The target is bacteriohemerythrin, a bacterial protein.

Target sequence: MSGFDNPVPWVMIVILITIPYIHKKLTDRQFLSWNDDLSVGIEDIDHDHKRLINLINNLQTAVLYPAGESYERQALKDLIDYTVYHFDREEELMQKYDYPDFDAHQQTHKNMIEKVNNYVDRYESDSEEAIGELLKFLKIWLIKHIAGTDQEYSDHIKQKMAAE

Starting nanobody binder, numbered sequentially along its chain: QVQLVESGGGLVQPGGSLRLSCAASRSLFRFVEVGWYRQAPGKERESVASHELAFSPKYADSVKGRFTISRDNAKNTVYLQMNSLKPEDTAVYYCTTRAPQTSDLSWGQGTQVTVSS

Backbone model:
Amino acid sequence: MSGFDNPVPWVMIVILITIPYIHKKLTDRQFLSWNDDLSVGIEDIDHDHKRLINLINNLQTAVLYPAGESYERQALKDLIDYTVYHFDREEELMQKYDYPDFDAHQQTHKNMIEKVNNYVDRYESDSEEAIGELLKFLKIWLIKHIAGTDQEYSDHIKQKMAAE
Amino acid sequence: QVQLVESGGGLVQPGGSLRLSCAASRSLFRFVEVGWYRQAPGKERESVASHELAFSPKYADSVKGRFTISRDNAKNTVYLQMNSLKPEDTAVYYCTTRAPQTSDLSWGQGTQVTVSS
């Protein structure tokens, strides 16, 4: 009679538990999450950053769970559109408060858009890895942008507001 | 508001070439679409070429293979290279841009292109 000494049922139980768990952990790592440590203390800018995280996650979903190429392209168009909108808002704010490093910050926005253009060119040329590389770039870039360069200008703007 | 100023129009013989330029008063990085429209006498405006940021350009069937839209972001200038011109290409050509989060186009004042012997 097969009992607790047979390793086959126990190995199968471990496999059934482990595979879905590892798959979930790997999948969750591909998505960004907002947390309050990302706040720069400017309501409209924090709203834009939350929206950008959402749009990046929508594109990530479209890549992981394909519903057709037109959906993926629309998610990409929506993300690019909002990115340009957000950069315009940041730049207008920096100009309003005379941020001294405005030209350097604007150049980082231009460089980011150029990199996105290069990835989308490859995507339209049927490179299978282009969209995955773009998503990785966007996730890293957005977090570095929020935690670094956006803190620098937002600190300046908050200091100007406090000096009033 | 962006100001768009077209130049490079004129009189050209059939089979000739022209390059239209459009200088924008703001960085082209502020726009998610650039394009060219034309209006021949007695006709409605029609799209000739459009270029959504990051994506491939699109062209009207009547100009495919003959016209090329391009941009120089450093000069804030949009171009339309027009080759193998035909009399039916005679029109006022308008440069357009579209800002993010809107469907509205901004328009230049236009430049006349006349293809005639």

All structures and binding effects here are predictions drawn from modelled interfaces, not measurements.

Q: Does R30G improve the binder's predicted affinity for the target?

A: No, predicted affinity drops. The binder's Arg30, in CDR1, lies against the target's Asp88 and forms salt bridges with both Asp88 and Glu91. Glycine has no side chain to reach either and only grazes the target's Val84. This acidic patch seems to favor a positive partner, and the starting design remains the baseline.

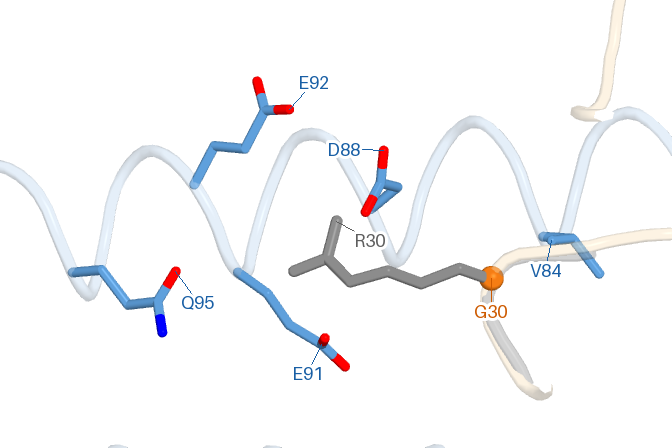
R30G near the target's Val84, Asp88 and Glu91, with the old side chain in gray, the new one in orange and target residues in blue. Dashes in these pictures mark polar contacts in a single prediction; only those that persist from model to model count as bonds in the text.

Q: Is the F55N variant expected to bind more tightly or more loosely than the baseline?

A: Much more loosely, by prediction. In CDR2, the binder's Phe55 spreads its ring across the target's Leu76, Lys77, Ile80, Val120 and Glu124. With asparagine, the model finds no reliable way to seat the binder. In this version of the loop, a small polar amide probably cannot replace that largely hydrophobic contact.

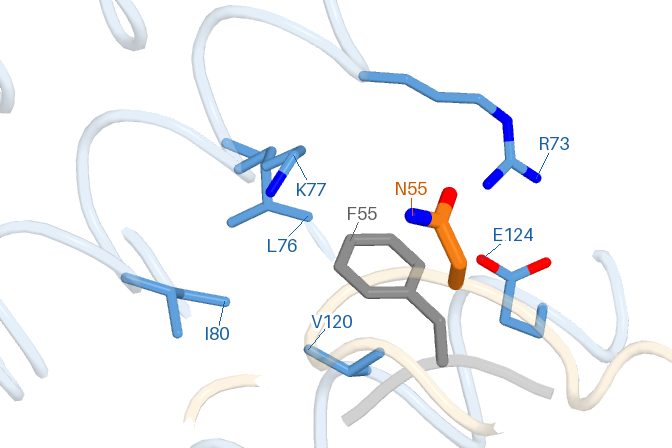
F55N with the target's Leu76, Lys77, Ile80, Val120 and Glu124.

Q: Any predicted binding penalty from F55I?

A: Yes, a large one. Isoleucine keeps binder position 55 hydrophobic, yet the complex is left without a dependable arrangement. Greasiness alone is evidently not enough here. A side chain that branches close to the backbone may fit poorly where the flat ring lies.

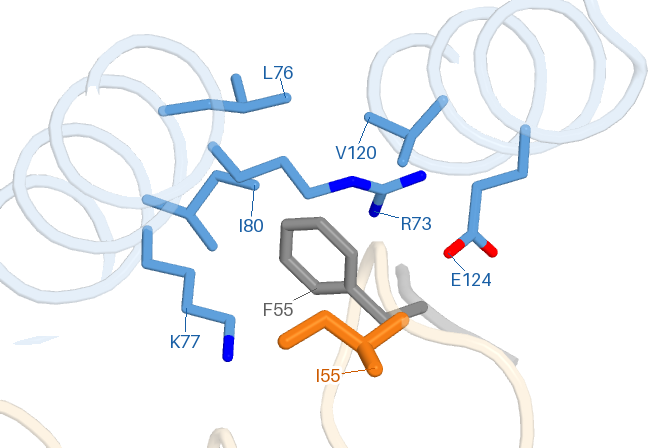
F55I laid onto the earlier design's pose, near the target's Leu76, Lys77, Ile80 and Val120.

Q: Could P100R cost the binder some of its modelled grip?

A: Yes, the modelled grip loosens sharply. The binder's Pro100, in CDR3, nestles against the target's Asp81, Val84 and Tyr85. Arginine might seem a good match for the nearby acids, but no convincing complex emerges. A long, flexible side chain probably sacrifices both the compact fit and the backbone restraint that proline supplies.

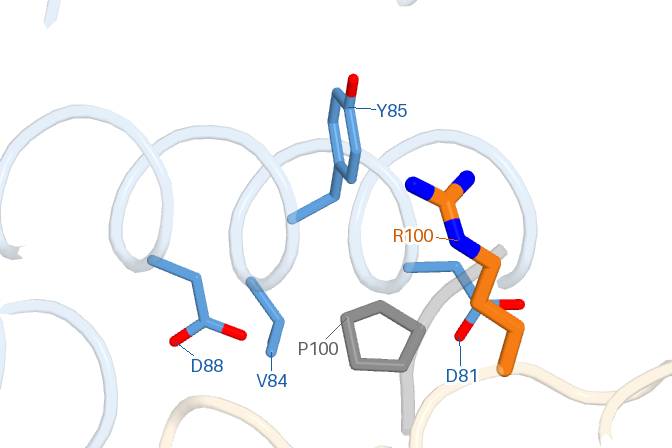
P100R with the target's Asp81, Val84, Tyr85 and Asp88.

Q: Does P100S tend to improve or spoil predicted binding?

A: It spoils predicted binding badly. Serine is small enough that crowding is an unlikely problem, yet the binder's placement again becomes uncertain. This suggests that proline contributes something of its own, perhaps its nonpolar ring against the target's Val84 and Tyr85, or its hold on the shape of CDR3.

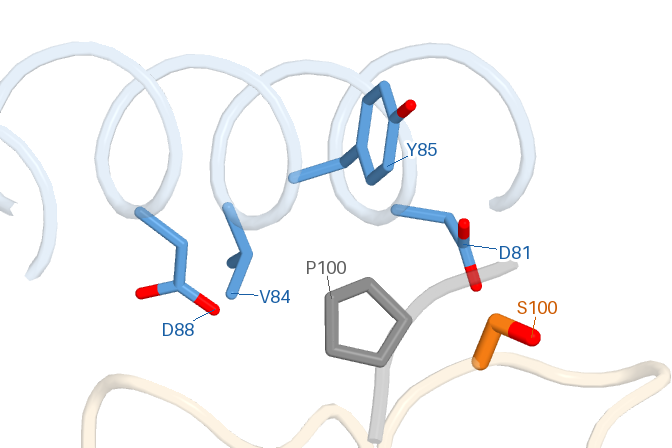
P100S laid onto the earlier design's pose, near the target's Asp81, Val84 and Tyr85.

Q: Does E52D raise the computed affinity?

A: No, computed affinity falls steeply. The binder's Glu52, in CDR2, makes a salt bridge with the target's Lys77. Aspartate keeps the negative charge but is one carbon shorter, and the model cannot settle on a binding position. Reach may matter as much as charge for this pairing.

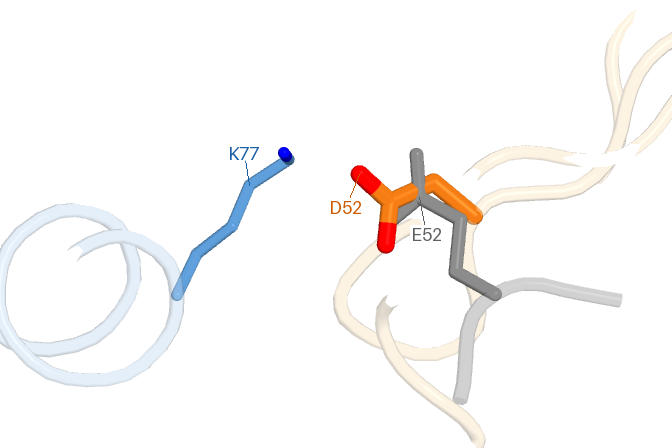
E52D with the target's Lys77.

Q: With R30K, is the binder predicted to hold on more tightly or more loosely?

A: More tightly than the baseline, in the model. The binder's Lys30 does what arginine did, resting on the target's Asp88 and pairing with Asp88 and Glu91. Elsewhere in CDR1, the binder's Arg26 gains a salt bridge with the target's Glu92. The slimmer lysine may let the loop settle better along the acidic patch. R30K is carried into the baseline.

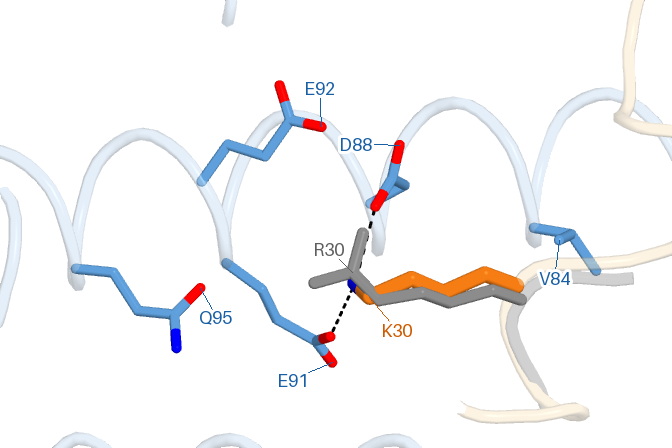
R30K with the target's Asp88, Glu91 and Glu92.

Q: Is there a computed binding penalty for R98V?

A: Yes, a heavy one. The binder's Arg98, in CDR3, forms a salt bridge with the target's Asp81. Valine is short and uncharged, and the variant has no trustworthy modelled complex. The lost bridge may contribute, though arginine could also be supporting the loop's shape.

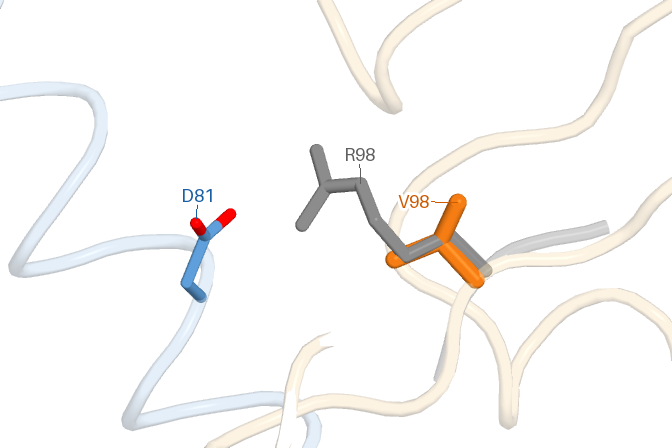
R98V with the target's Asp81.

Q: Could V32N weaken the predicted grip?

A: Yes, the predicted grip weakens greatly. The binder's Val32, in CDR1, sits against the target's Asp81 and Val84. Asparagine is similar in size but polar, and the binder no longer docks convincingly. An amide pressed against the target's Val84 would probably give up water without finding good hydrogen bonds in return.

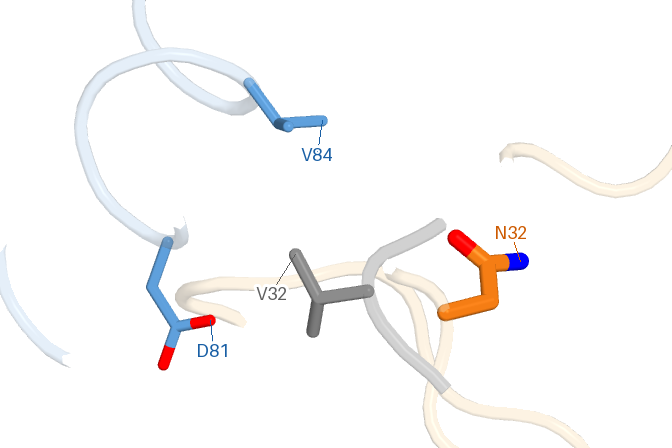
V32N with the target's Asp81 and Val84.

Q: Is F55S expected to help or harm binding?

A: The prediction is severe harm. Serine offers little to replace the ring's contact with the target's Leu76, Ile80 and Val120, and no clear docking results. With Ala54 beside it, the binder's Phe55 appears hard to replace, whether by a polar side chain or a branched hydrophobic one.

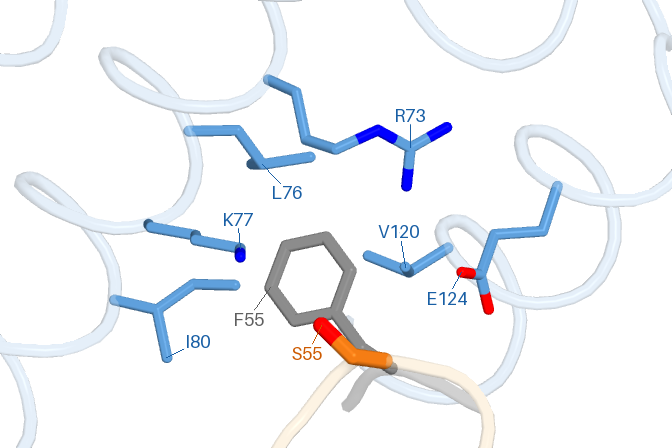
F55S laid onto the earlier design's pose, near the target's Leu76, Lys77, Ile80 and Val120.

Q: Do R26F and P100L together improve predicted affinity?

A: No, predicted affinity drops a long way. In the baseline, the binder's Arg26 pairs with the target's Asp88 and Glu92, while Pro100 meets the target's Asp81, Val84 and Tyr85. Phenylalanine removes the charge, leucine removes the backbone restraint, and the model cannot place the variant with confidence. The result fits the earlier proline swaps, but this round cannot divide the blame.

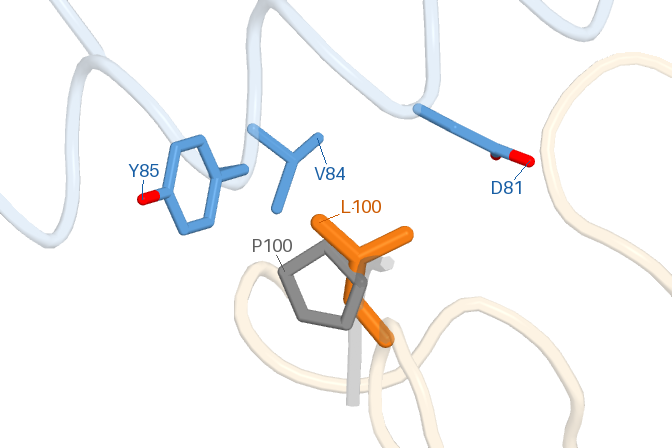
P100L with the target's Asp81, Val84 and Tyr85.

Q: Should the A54V variant bind more tightly or more loosely, according to the model?

A: More tightly, as modelled. The binder's Ala54, in CDR2, touches the target's Asn117 and Val120. Valine keeps both contacts and also reaches the target's Ile80 and Val116, so its extra methyl groups probably fill hydrophobic space. That seems to outweigh some losses, as the binder's Phe55 leaves the target's Ile80 and Glu124, and the binder's Arg26 loses its bridge to Glu92. A54V joins R30K in the baseline.

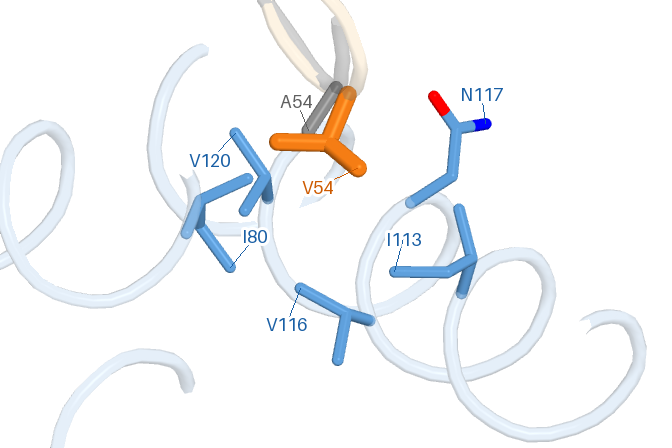
A54V with the target's Ile80, Val116, Asn117 and Val120.

Q: Any predicted penalty from combining S27F and V54A?

A: Yes, a large one. In CDR1, the binder's Ser27 only brushes the target's Lys110, and phenylalanine only brushes the target's Gln106. Back at position 54, alanine keeps contact with the target's Asn117 and Val120 and adds a backbone hydrogen bond to Asn117, but loses Ile80 and Val116. The binder's Phe55 returns to Ile80. Undoing the valine plausibly accounts for some of the drop, though the share due to S27F is unknown.

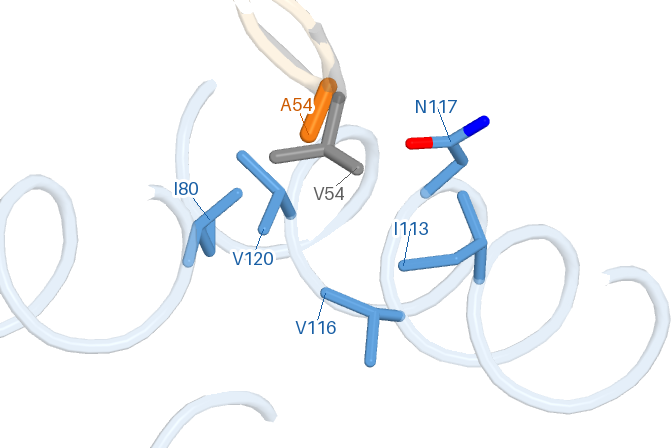
V54A with the target's Ile80, Val116, Asn117 and Val120.

Q: Could K30W with R98H cost the binder any of its computed grip?

A: Yes, the computed grip slackens a great deal. The binder's Lys30 pairs with the target's Asp88 and Glu91, and its Arg98 with Asp81. Tryptophan is bulky and neutral, histidine is shorter than arginine and mostly uncharged, and no credible complex remains. Removing two positive charges from opposite an acidic surface is a likely cause, but the swaps cannot be judged separately.

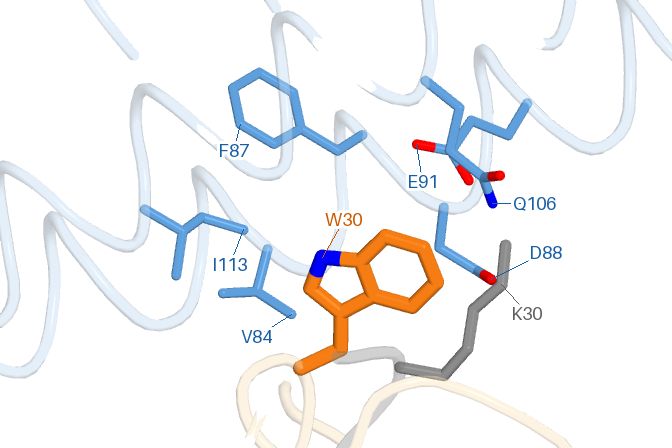
K30W with the target's Val84, Phe87, Asp88 and Glu91.

Q: Does S56Y tend to improve or spoil binding in the model?

A: It spoils modelled binding considerably. The binder's Ser56, in CDR2, hydrogen bonds to the target's Glu124 through both backbone and side chain. Tyrosine merely leans on Glu124, and the binder's Val54 also loses the target's Val116. The large ring seems to displace a loop that serine holds close.

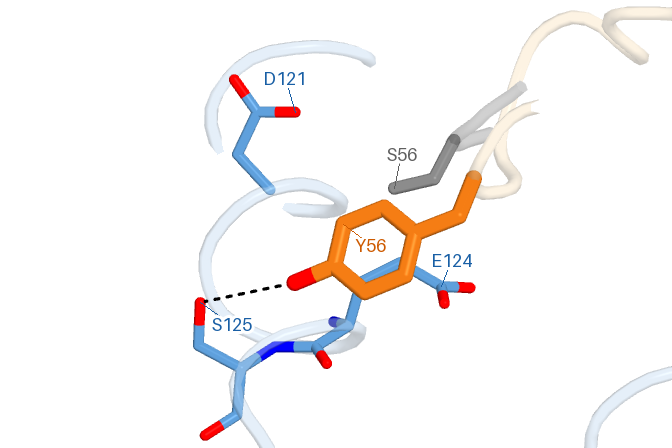
S56Y with the target's Asp121, Glu124 and Ser125.

Q: Is affinity predicted to improve with E52R?

A: No, it is predicted to fall sharply. The binder's Glu52 both lies against the target's Lys77 and forms a salt bridge with it. Arginine keeps the contact but loses the bridge, placing one positive charge beside another. Taken with E52D, this suggests that the position needs both glutamate's charge and its length.

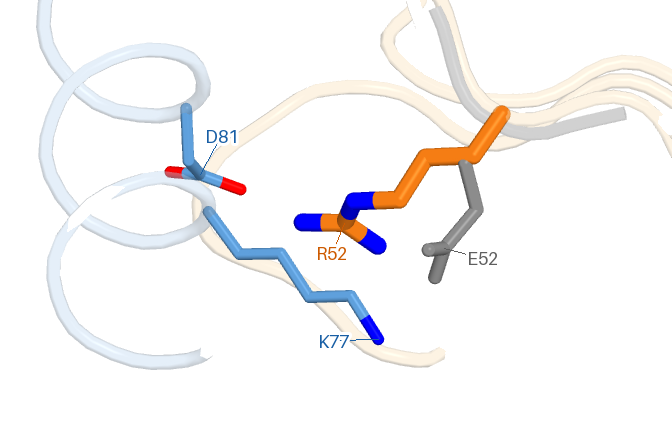
E52R with the target's Lys77 and Asp81.

Q: With F29D and F55G together, is binding expected to be tighter or looser?

A: Tighter than the baseline, by prediction. The binder's Phe29, in CDR1, rests on the target's Lys110 and Ile113, whereas aspartate only skims those two and Val84. The binder's Phe55 at this stage covers the target's Arg73, Leu76, Lys77 and Val120, whereas glycine just grazes Val120 and Glu124.

The neighboring CDR2 residues shift in response. The binder's Leu53 trades the target's Ile113 for Ile80, and Val54 leaves Val116 and Asn117 for Leu76 and Lys77. Glycine's flexibility may let valine take over part of the ring's job, an option the earlier position 55 variants lacked because they carried Ala54. Neither swap is tested alone, so the credit belongs to the pair, and both enter the baseline.

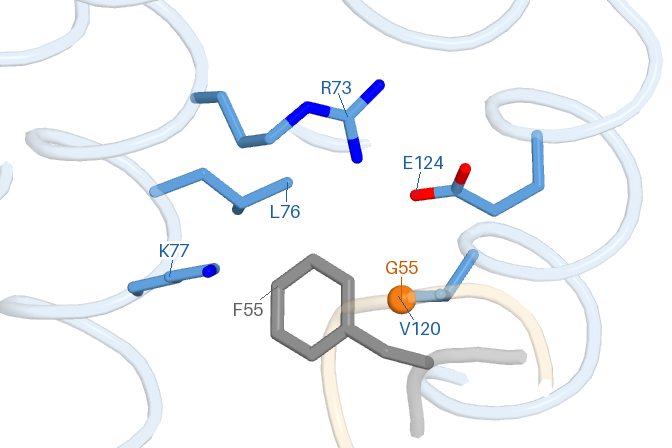
F55G with the target's Arg73, Leu76, Lys77, Val120 and Glu124.

Q: Does R98N carry a predicted binding penalty?

A: Yes, a steep one. In this baseline the binder's Arg98 has only marginal contact with the target's Asp81, yet asparagine leaves the binding position unresolved. The contacts do not explain so large an effect. As with valine, a loss of loop support or of general attraction to the acidic surface is possible.

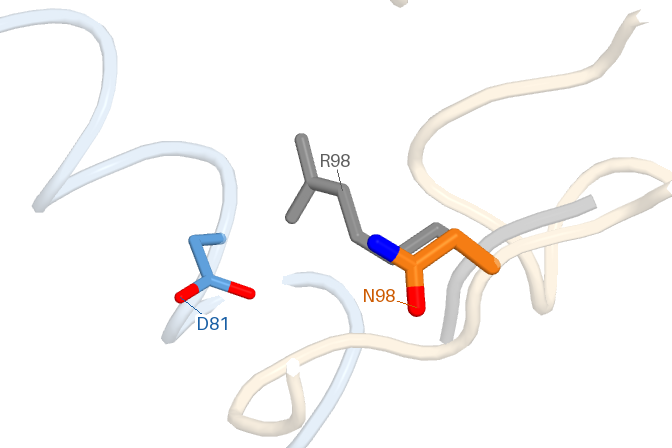
R98N with the target's Asp81.

The best design overall carries F29D, R30K, A54V and F55G. It is predicted to bind far better than the starting design, and its interface is modelled with confidence.

Final sequence: QVQLVESGGGLVQPGGSLRLSCAASRSLDKFVEVGWYRQAPGKERESVASHELVGSPKYADSVKGRFTISRDNAKNTVYLQMNSLKPEDTAVYYCTTRAPQTSDLSWGQGTQVTVSS

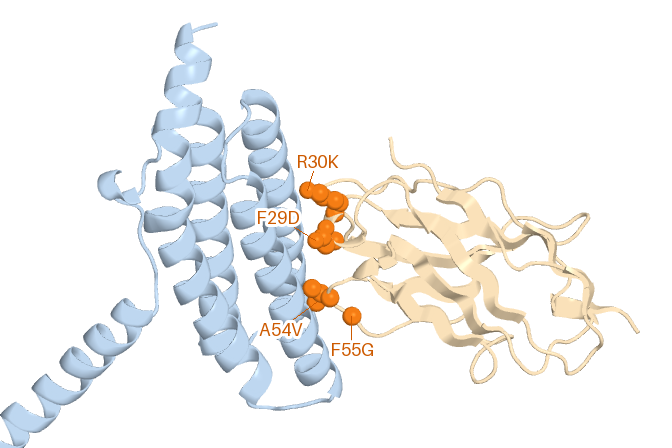
The final complex, with the target in pale blue, the binder in pale orange and the side chains that differ from the start as orange spheres.

On this helical face of the target, the predictions favor positive binder residues opposite the acidic patch. Lys30 pairs with the target's Asp88 and Glu91, and Arg26 adds a bridge to Asp88. Around the target's Asp81, Val84 and Tyr85, they favor the compact, nonpolar Val32 and Pro100. The binder's Gln101, never varied, hydrogen bonds to the target's Asp81 and lies against Tyr82 and Tyr85.

In CDR2, the predictions favor glutamate at 52 for the target's Lys77 and a small hydrogen-bonding serine at 56 for Glu124. Between them, the binder's Leu53 and Val54 supply hydrophobic contact with the target's Ile80, and Val54 also covers Leu76 and Lys77. Glycine at 55 is supported only in the company of Val54 and Asp29.

The swaps to avoid, by these predictions, are those that remove the binder's charge at 30, shorten or reverse the acid at 52, make 32 polar, put bulk at 56 or replace Phe55 while 54 is alanine. Pro100 and Arg98 are also best kept, even though the arginine makes little direct contact in the final model.